Designing a nanobody against PilW

The target is the bacterial type IV pilus biogenesis/stability protein PilW: MNHFSLWMAGALLLTLAGCAQQGAVEKASPESRSDRQVNVQARIHTELGAGYFSRGQYAIALQELNIARAADPGYAPAYSVLGLVHAELREDRQAEESFRRAIDLSPNYSEAHNNYGLFLCQRGRAAESLARFEAALSNPLYATPETALANAGVCAMEKGDMAAAEVYFIRALKRAPRQPTALLGMAEFNYRKGHWLASRAQLRQLGEAAELGAQALWLGVRAERRLGDREAEASYGAQLRRRFPEAIQTQWLITGQYDQSGSLL

The starting nanobody, numbered sequentially along its chain: DVQLVESGGGVVQPGGSLRLSCVASGYISSIFAIGWYRQAPGKEREKVAHIFSSGLTLYADSAKGRFTISRDESKNTVYLQMNSLRPEDTAAYYCRAWGWDLTASYWGQGTLVTVSS

Co-folded model of the target and the binder:
């Protein structure tokens, strides 16, 4: 919606109201062609930056994003990805500046609002994070609102608002019944409420759709321990030790610290 | 909601070829990359190939020269052409997509490839 393109039939929107002779005006706009070429380069290098970020190659991701910003300083997605990279590097001031810049450039950019909300939640700024997730949801063209709903549920639960968390998770799962964050979040929610059979069922559903990460395996250990299924507990524990030997959840397993919940985000 | 459905897996002799398909549906214009991963029995899931919305591709070393990732935008489909298949290519193959929210990715259900004589 906010990316309503200037790709409309060869004219600036305001100049279309002037009814200018389109042939001459369109031919005389080489800046239009230059901006498109710069935008394409900015898009390409932003995509590369996001790809390297997803692989954990943060230094290379920064290099690509710097190229993207040089090509188009107004390309909002570059700043949203840059915020994520800085957040992983624990460069919190630069992360927040980058997220704010993305939103300033594109106020209805739901993915940037969601990413900023996640950063805020991870830094214990829950009220601010929920405002960002709601801003993401306010755009009806947001293709994956279940992502922001799931994140909001986790953040509400982490600040102790279990009633709000449940509502967010239900809304997310109604839109996308297999959304991974919502399934894990609801499974943790049910574990905390003592509904360990429901927690088990949601973890099984998640495992059918995706490979379980360390946090999910740790919940599996805790839930099956509560349910008294030693074989299932051991299976989750073996997977956790084998696949994530350096994770904090594996240390909690080895030292028997079953009261540690961990981070869902 | 973005959904991914893989197909094209099967049993093939060493040296053979298969083409895997990943059909994407939902709001795919927010997707910046789609990739193929595989998981052999007892091993961790590993990347195979990626294609970005710009058309750029990246390959794992094990795939270079034998596998080709491509996209047909008119069908919202990403392909993995696998040639000169070896027994060590036996795995479940998964399609994965990333949106610009980067905090989550979307996985398909997988398709099984078996390379045996």
């Amino acid at each position: 919606m906010n990316h309503f393109s200037l790709w409309m039939a060869g004219a600036l929107l305001l100049t279309l109201a002037g009814c200018a002779q389109q042939g001459a005006v369109e031919k005389a706009s080489p800046e239009s062609r230059s901006d498109r070429q710069v935008n394409v380069q900015a898009r390409i290098h932003t995509e590369l930056g996001a790809g390297y970020f997803s692989r954990g190659q943060y230094a290379i991701a920064l290099q690509e994003l710097n190229i993207a910003r040089a090509a188009d300083p107004g390309y909002a997605p570059a700043y949203s990805v840059l915020g994520l990279v800085h957040a992983e590097l624990r460069e919190d001031r630069q992360a927040e500046e980058s997220f704010r810049r993305a939103i300033d450039l594109s106020p209805n950019y739901s993915e940037a609002h969601n990413n900023y909300g996640l950063f805020l939640c991870q830094r214990g700024r829950a009220a601010e994070s929920l405002a960002r997730f709601e801003a993401a949801l306010s755009n009806p063209l947001y293709a994956t609102p279940e992502t922001a709903l799931a994140n909001a549920g986790v953040c509400a639960m982490e600040k102790g608002d279990m009633a709000a968390a449940e509502v967010y998770f239900i809304r997310a799962l109604k839109r996308a019944p297999r959304q991974p964050t919502a399934l894990l979040g609801m499974a943790e929610f049910n574990y905390r409420k003592g509904h360990w059979l429901a927690s088990r069922a949601q973890l099984r559903q998640l495992g059918e759709a995706a490979e379980l990460g360390a946090q999910a395996l740790w919940l599996g250990v805790r839930a099956e321990r509560r349910l008294g299924d030693r074989e299932a507990e051991a299976s989750y524990g073996a997977q956790l030790r084998r696949r994530f030997p350096e994770a904090i959840q594996t240390q909690w397993l080895i030292t028997g610290q079953y009261d540690q919940s961990g981070s869902l985000l | 909601d973005v959904q991914l459905v893989e197909s094209g897996g099967g049993v093939v002799q060493p040296g053979g070829s298969l083409r895997l398909s990943c059909v994407a549906s939902g709001y795919i214009s927010s997707i910046f990359a789609i990739g193929w991963y595989r998981q052999a029995p007892g091993k961790e899931r590993e990347k195979v190939a990626h294609i970005f919305s710009s058309g750029l591709t990246l390959y794992a070393d094990s795939a270079k020269g034998r596998f080709t990732i491509s996209r047909d935008e008119s069908k919202n489909t990403v392909y993995l052409q696998m040639n000169s298949l070896r027994p060590e290519d036996t795995a479940a193959y998964y399609c994965r997509a990333w949106g610009w929210d980067l905090t989550a990715s979307y996985w398909g259900q997988g398709t099984l490839v078996t390379v045996s004589s």

All structures and changes in binding described here are computed predictions, not measurements.

Round 1 substitutes S30->D in the binder's CDR1, L56->Y in CDR2 and Y106->R in CDR3, and predicted affinity decreases sharply. In the parent sequence, L56 rests against target L48, S30 grazes target A143, and Y106 has no steady partner. The variant cannot be placed reliably, so the cause stays open and the parent is kept.

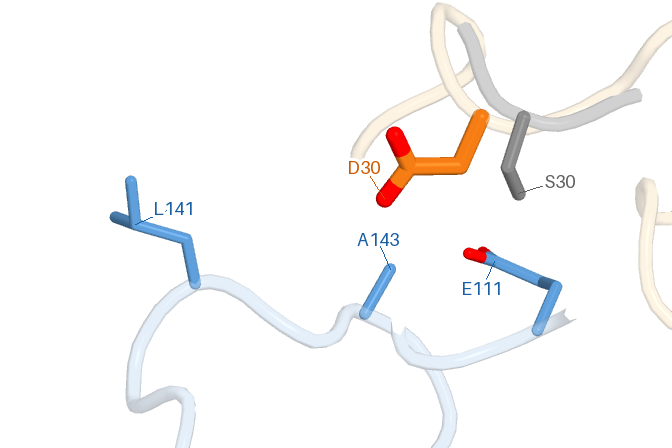
S30->D near target E111, L141 and A143, with the old side chain gray, the new one orange and target residues blue. Each close-up shows one of several predicted models, with close polar atoms joined by dashes; the text follows the consensus of the predictions, so the two can differ.

In round 2, F52->H in CDR2 and W98->I in CDR3 bring a large decrease in predicted affinity. Binder F52 lies against target L48 and G51, while W98 only brushes target S54. Polar histidine may suit that nonpolar patch poorly, but no dependable pose emerges to test the idea. Neither substitution is retained.

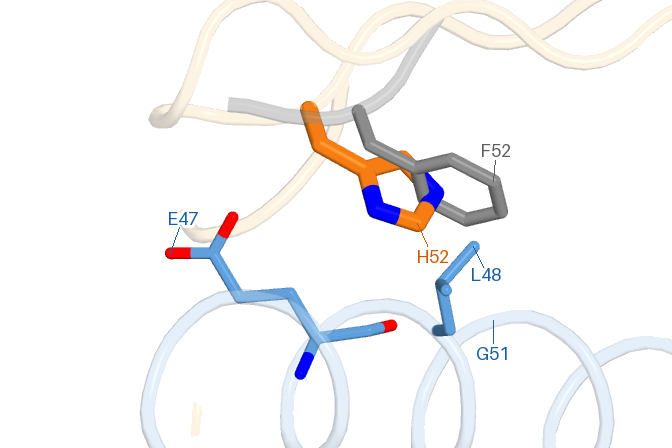
F52->H beside target E47, L48 and G51.

Round 3 combines F32->M in CDR1 with S54->N and L56->I in CDR2, and predicted affinity decreases. Binder M32 still contacts target E47 and A50, N54 preserves a hydrogen bond to E47, and I56 adds target I44 to L48. The binder shifts, and its D101 trades a hydrogen bond with target T147 for one with Y142. Other bonds also form, so the contacts leave the decrease unexplained. The parent stands.

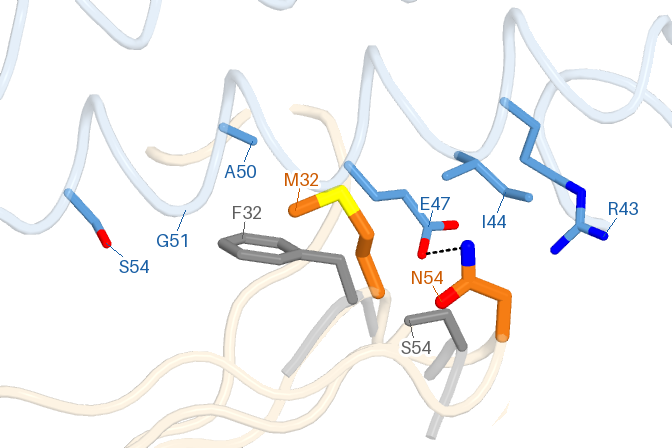
F32->M and S54->N among target R43, I44, E47, A50, G51 and S54.

With F32->L, W98->F and T103->L in round 4, predicted affinity increases. In CDR3, binder T103 contacts target L118, whereas L103 reaches both L84 and L118. Joining these leucines plausibly buries more nonpolar surface, though no substitution is tested alone. Binder L32 keeps target E47 but releases A50, and F98 still skims target S54. The pose moves, costing binder D101 its bond to target T147. This becomes the parent sequence.

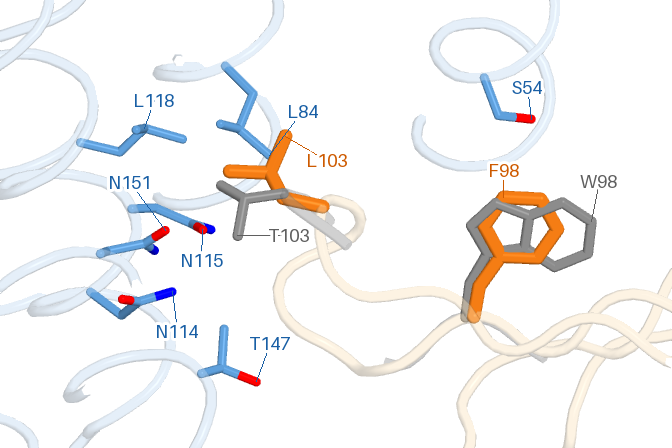
T103->L and W98->F with target residues including S54, L84 and L118.

Round 5 introduces I28->T in CDR1, S53->R in CDR2 and G99->L in CDR3. Predicted affinity decreases steeply. Binder S53 hydrogen-bonds to target E47, but R53 hardly reaches it despite their opposite charges, suggesting that a short donor fits better. In the shifted pose, previously unengaged positions find partners: binder T28 bonds to target E26, and L99 meets target T144. The variant is dropped.

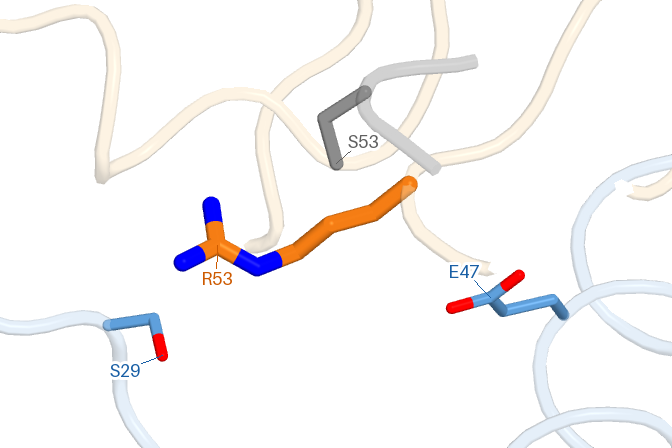
S53->R near target S29 and E47.

Round 6 pairs I28->T with S105->G in CDR3, leaving predicted affinity essentially unchanged. Binder position 28 has no steady contact before or after, and glycine gives up only a faint touch on target P180. Binder W100 gains contacts with target T46, V81 and N115, to no evident benefit. The parent remains.

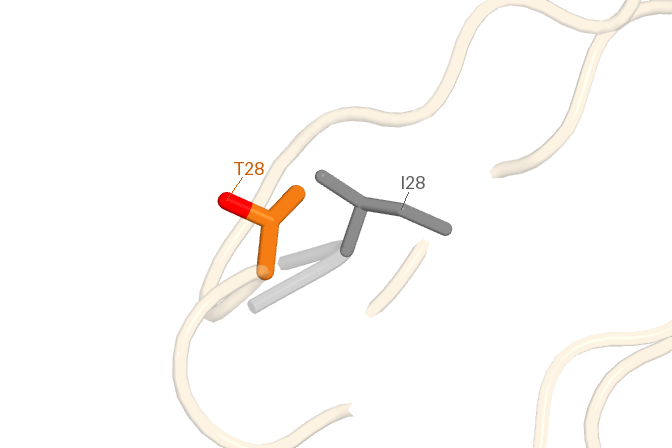
I28->T, with no target residue close enough to draw.

Round 7 makes I28->T, F52->L and A104->L, and predicted affinity increases. Binder F52 contacts target E47 and G51, while L52 contacts E47 and L48, a natural nonpolar partner. In CDR3, the larger L104 stays against target T147, and T28 remains unengaged. As the pose adjusts, binder framework D1 gains a salt bridge to target R178, while binder Q39 loses its bond to target E211. The leucines seem likelier contributors than T28, and all three are carried forward.

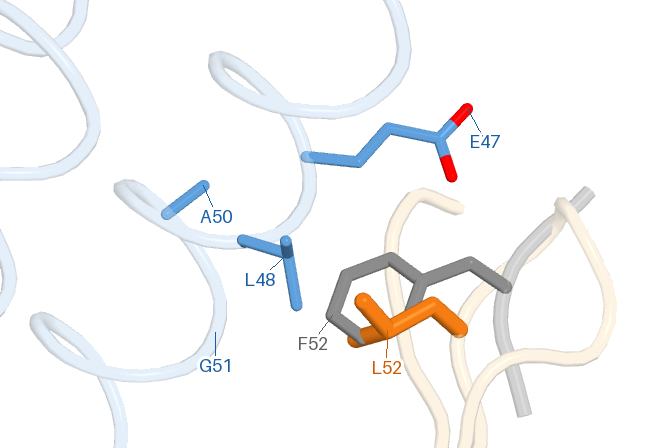
F52->L beside target E47, L48, A50 and G51.

Round 8 tries S54->R, L56->T and L103->P, with a large decrease in predicted affinity. In the parent, binder S54 bonds to target E47 through both side chain and backbone, L56 covers target I44 and L48, and L103 meets target F53 and L118. Arginine could crowd E47, threonine offers less nonpolar surface, and proline constrains the loop, but without a trustworthy pose these are guesses. The parent is kept.

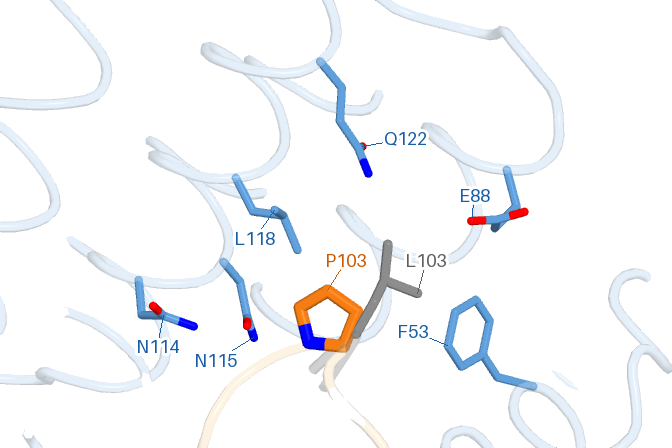
L103->P laid onto the earlier pose, near target F53, E88 and L118.

In round 9, CDR3 receives F98->M and the reversion L104->A, and predicted affinity decreases markedly. Binder M98 preserves contact with target S54, but A104 no longer holds target T147. The binder repositions, losing hydrogen bonds from its D1 and Q3 to target R178 and from its Y37 to target S54. Leucine's reach may help seat the loop, although M98 could also be responsible. Both substitutions are discarded.

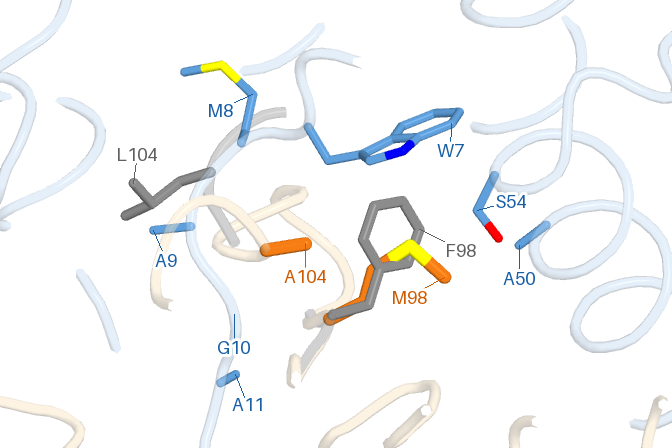
L104->A and F98->M, with the old binder laid onto the new pose, near target W7 to A11, A50 and S54.

Round 10 tests L32->H, L56->W and L103->I. Predicted affinity again decreases sharply. The parent's L32 contacts target E47 and A50, L56 contacts I44 and L48, and L103 contacts F53 and L118. Added polarity, bulk or branching, respectively, might disturb these fits, but the variant has no reliable pose and is set aside.

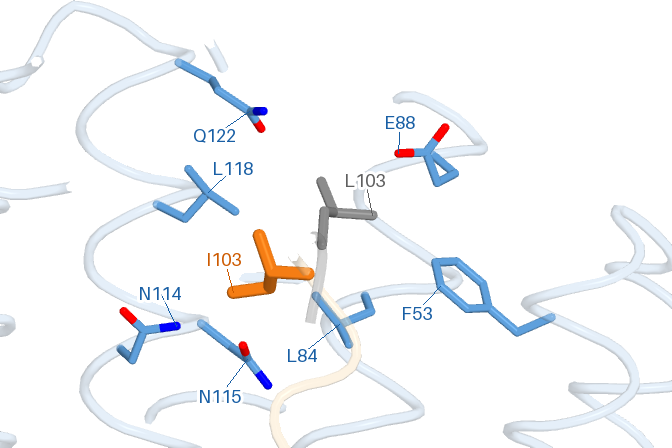
L103->I laid onto the earlier pose, near target F53, L84 and L118.

Round 11 brings S30->W in CDR1 and H50->D in CDR2, and predicted affinity increases greatly. Binder H50 simply leans on target R55, whereas negatively charged D50 forms a salt bridge with it. Binder S30 grazes target A28 and A143, while the broad ring of W30 settles on T144, and binder Y27 gains target A143. Charge pairing and added burial could both help, apparently outweighing lost contacts with target R178 (from binder Q3) and A50 (from binder L32). The pair enters the parent sequence.

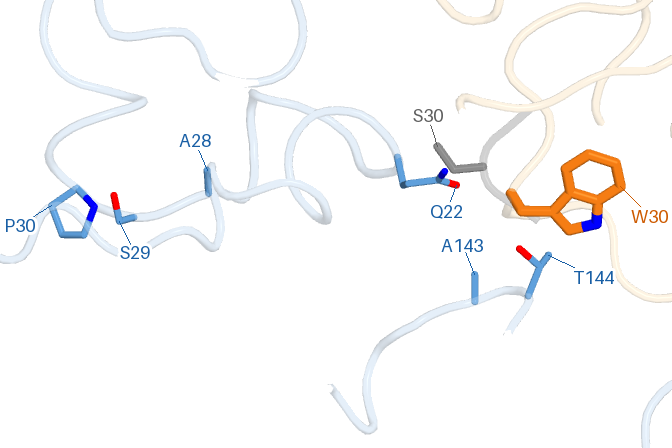
S30->W with target residues including A28, A143 and T144.

Round 12 changes CDR3 with F98->N, L102->Y and L103->Y, and predicted affinity decreases. Binder N98 loses target S54. Y102 keeps target F53 and L84 but releases A50 and V81, while Y103 keeps L118 but releases F53 and L84. In the shifted pose, the Y102 backbone bonds to target N115 and Y103 bonds to Q122, which seemingly fails to repay the lost nonpolar contact. The parent stays.

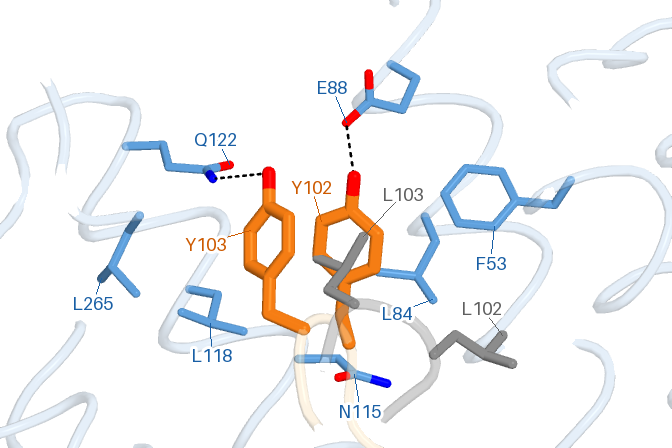
L102->Y and L103->Y with target residues including F53, L84, N115, L118 and Q122.

After L32->M and D101->Q in round 13, predicted affinity holds about level. Binder M32 loosens the contact with target E47. In CDR3, D101 only skirts its neighbors, whereas the longer, neutral Q101 hydrogen-bonds to target N114, Y142 and T144. The effects may cancel, or these bonds may merely replace bonds to water. Neither substitution is adopted.

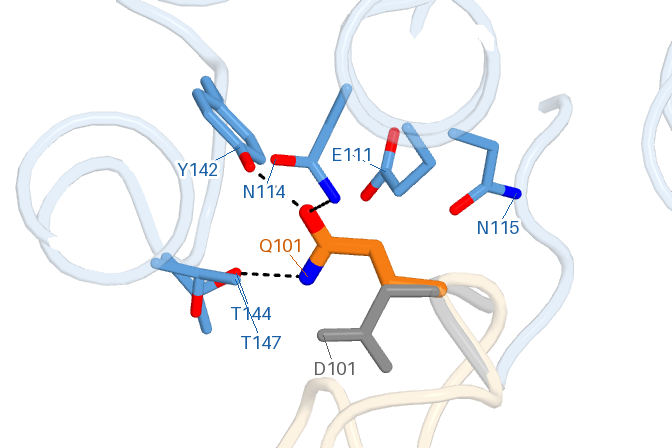
D101->Q among target E111, N114, N115, Y142, T144 and T147.

Round 14 applies W30->H, L58->Y in CDR2 and W100->S in CDR3, producing a large decrease in predicted affinity. In the parent, binder W30 contacts target T144, L58 contacts G51, Y52 and R55, and W100 spans T46, E47, V81 and E111. Shrinking both tryptophans probably removes much buried surface, though no credible pose confirms it. The parent is retained.

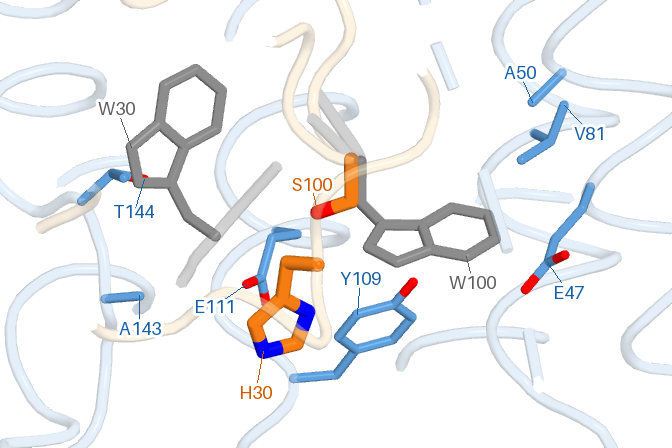
W100->S and W30->H with target residues including E47, V81, E111 and T144.

Round 15 combines Y59->W in CDR2 with W100->S and D101->Y, and predicted affinity decreases heavily. Binder S100 only brushes target L84, losing tryptophan's broad contacts and backbone bond to target N115. Binder W59 turns a faint contact with target R55 into a backbone hydrogen bond, and Y101 rests on target E111. The shifted pose also puts binder K47 near the like-charged R55. Both variants carrying W100->S fare badly, suggesting that the ring matters, and this one is also dropped.

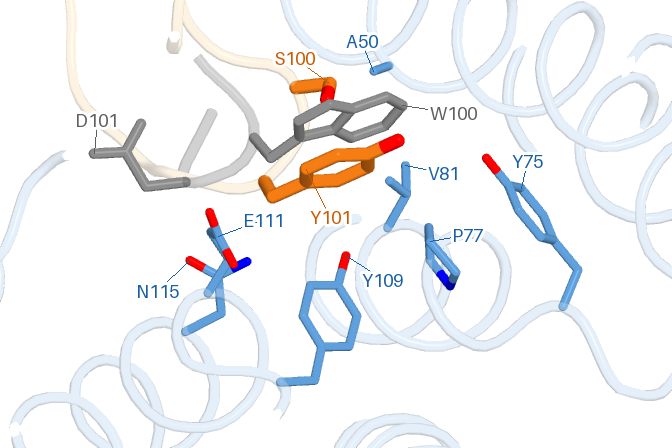
W100->S and D101->Y with target residues including A50, V81, E111 and N115.

The best design comes from round 11 and carries I28->T, S30->W, F32->L, H50->D, F52->L, W98->F, T103->L and A104->L. Its modelled interface is confident, and its predicted affinity is far above that of the start.

Its sequence is: DVQLVESGGGVVQPGGSLRLSCVASGYTSWILAIGWYRQAPGKEREKVADILSSGLTLYADSAKGRFTISRDESKNTVYLQMNSLRPEDTAAYYCRAFGWDLLLSYWGQGTLVTVSS

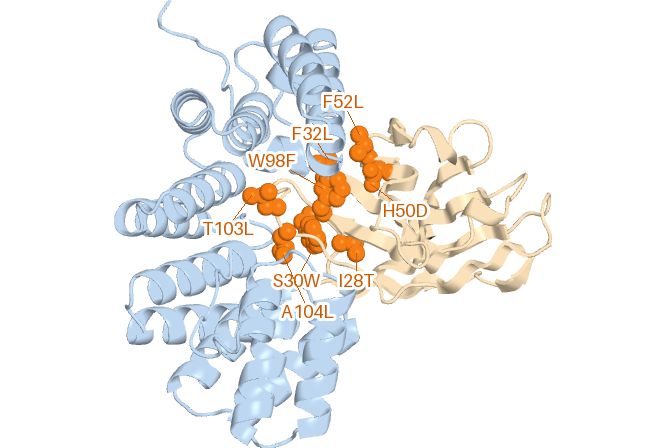
The final complex, with the target pale blue, the binder pale orange and side chains that differ from the start as orange spheres.

The predictions favor a nonpolar core, with the caveat that substitutions were always tested in groups. Binder L102 and L103 cover target F53, V81, L84 and L118, W100 spans T46 to E111 through V81 and E47, and L104 reaches T147. Binder leucines 32, 52, 56 and 58 line the target stretch from I44 to R55, while W30 rests on target T144.

Around that core, the predictions favor short hydrogen-bond donors at binder 53 and 54 for target E47, and an acid at binder 50 for target R55. Framework D1 and R45 add salt bridges to target R178 and E211. They argue against shrinking binder W100 or L104, placing arginine at 53 or 54, putting large aromatics at 56, or trading nonpolar contact at 102 and 103 for extra hydrogen bonds.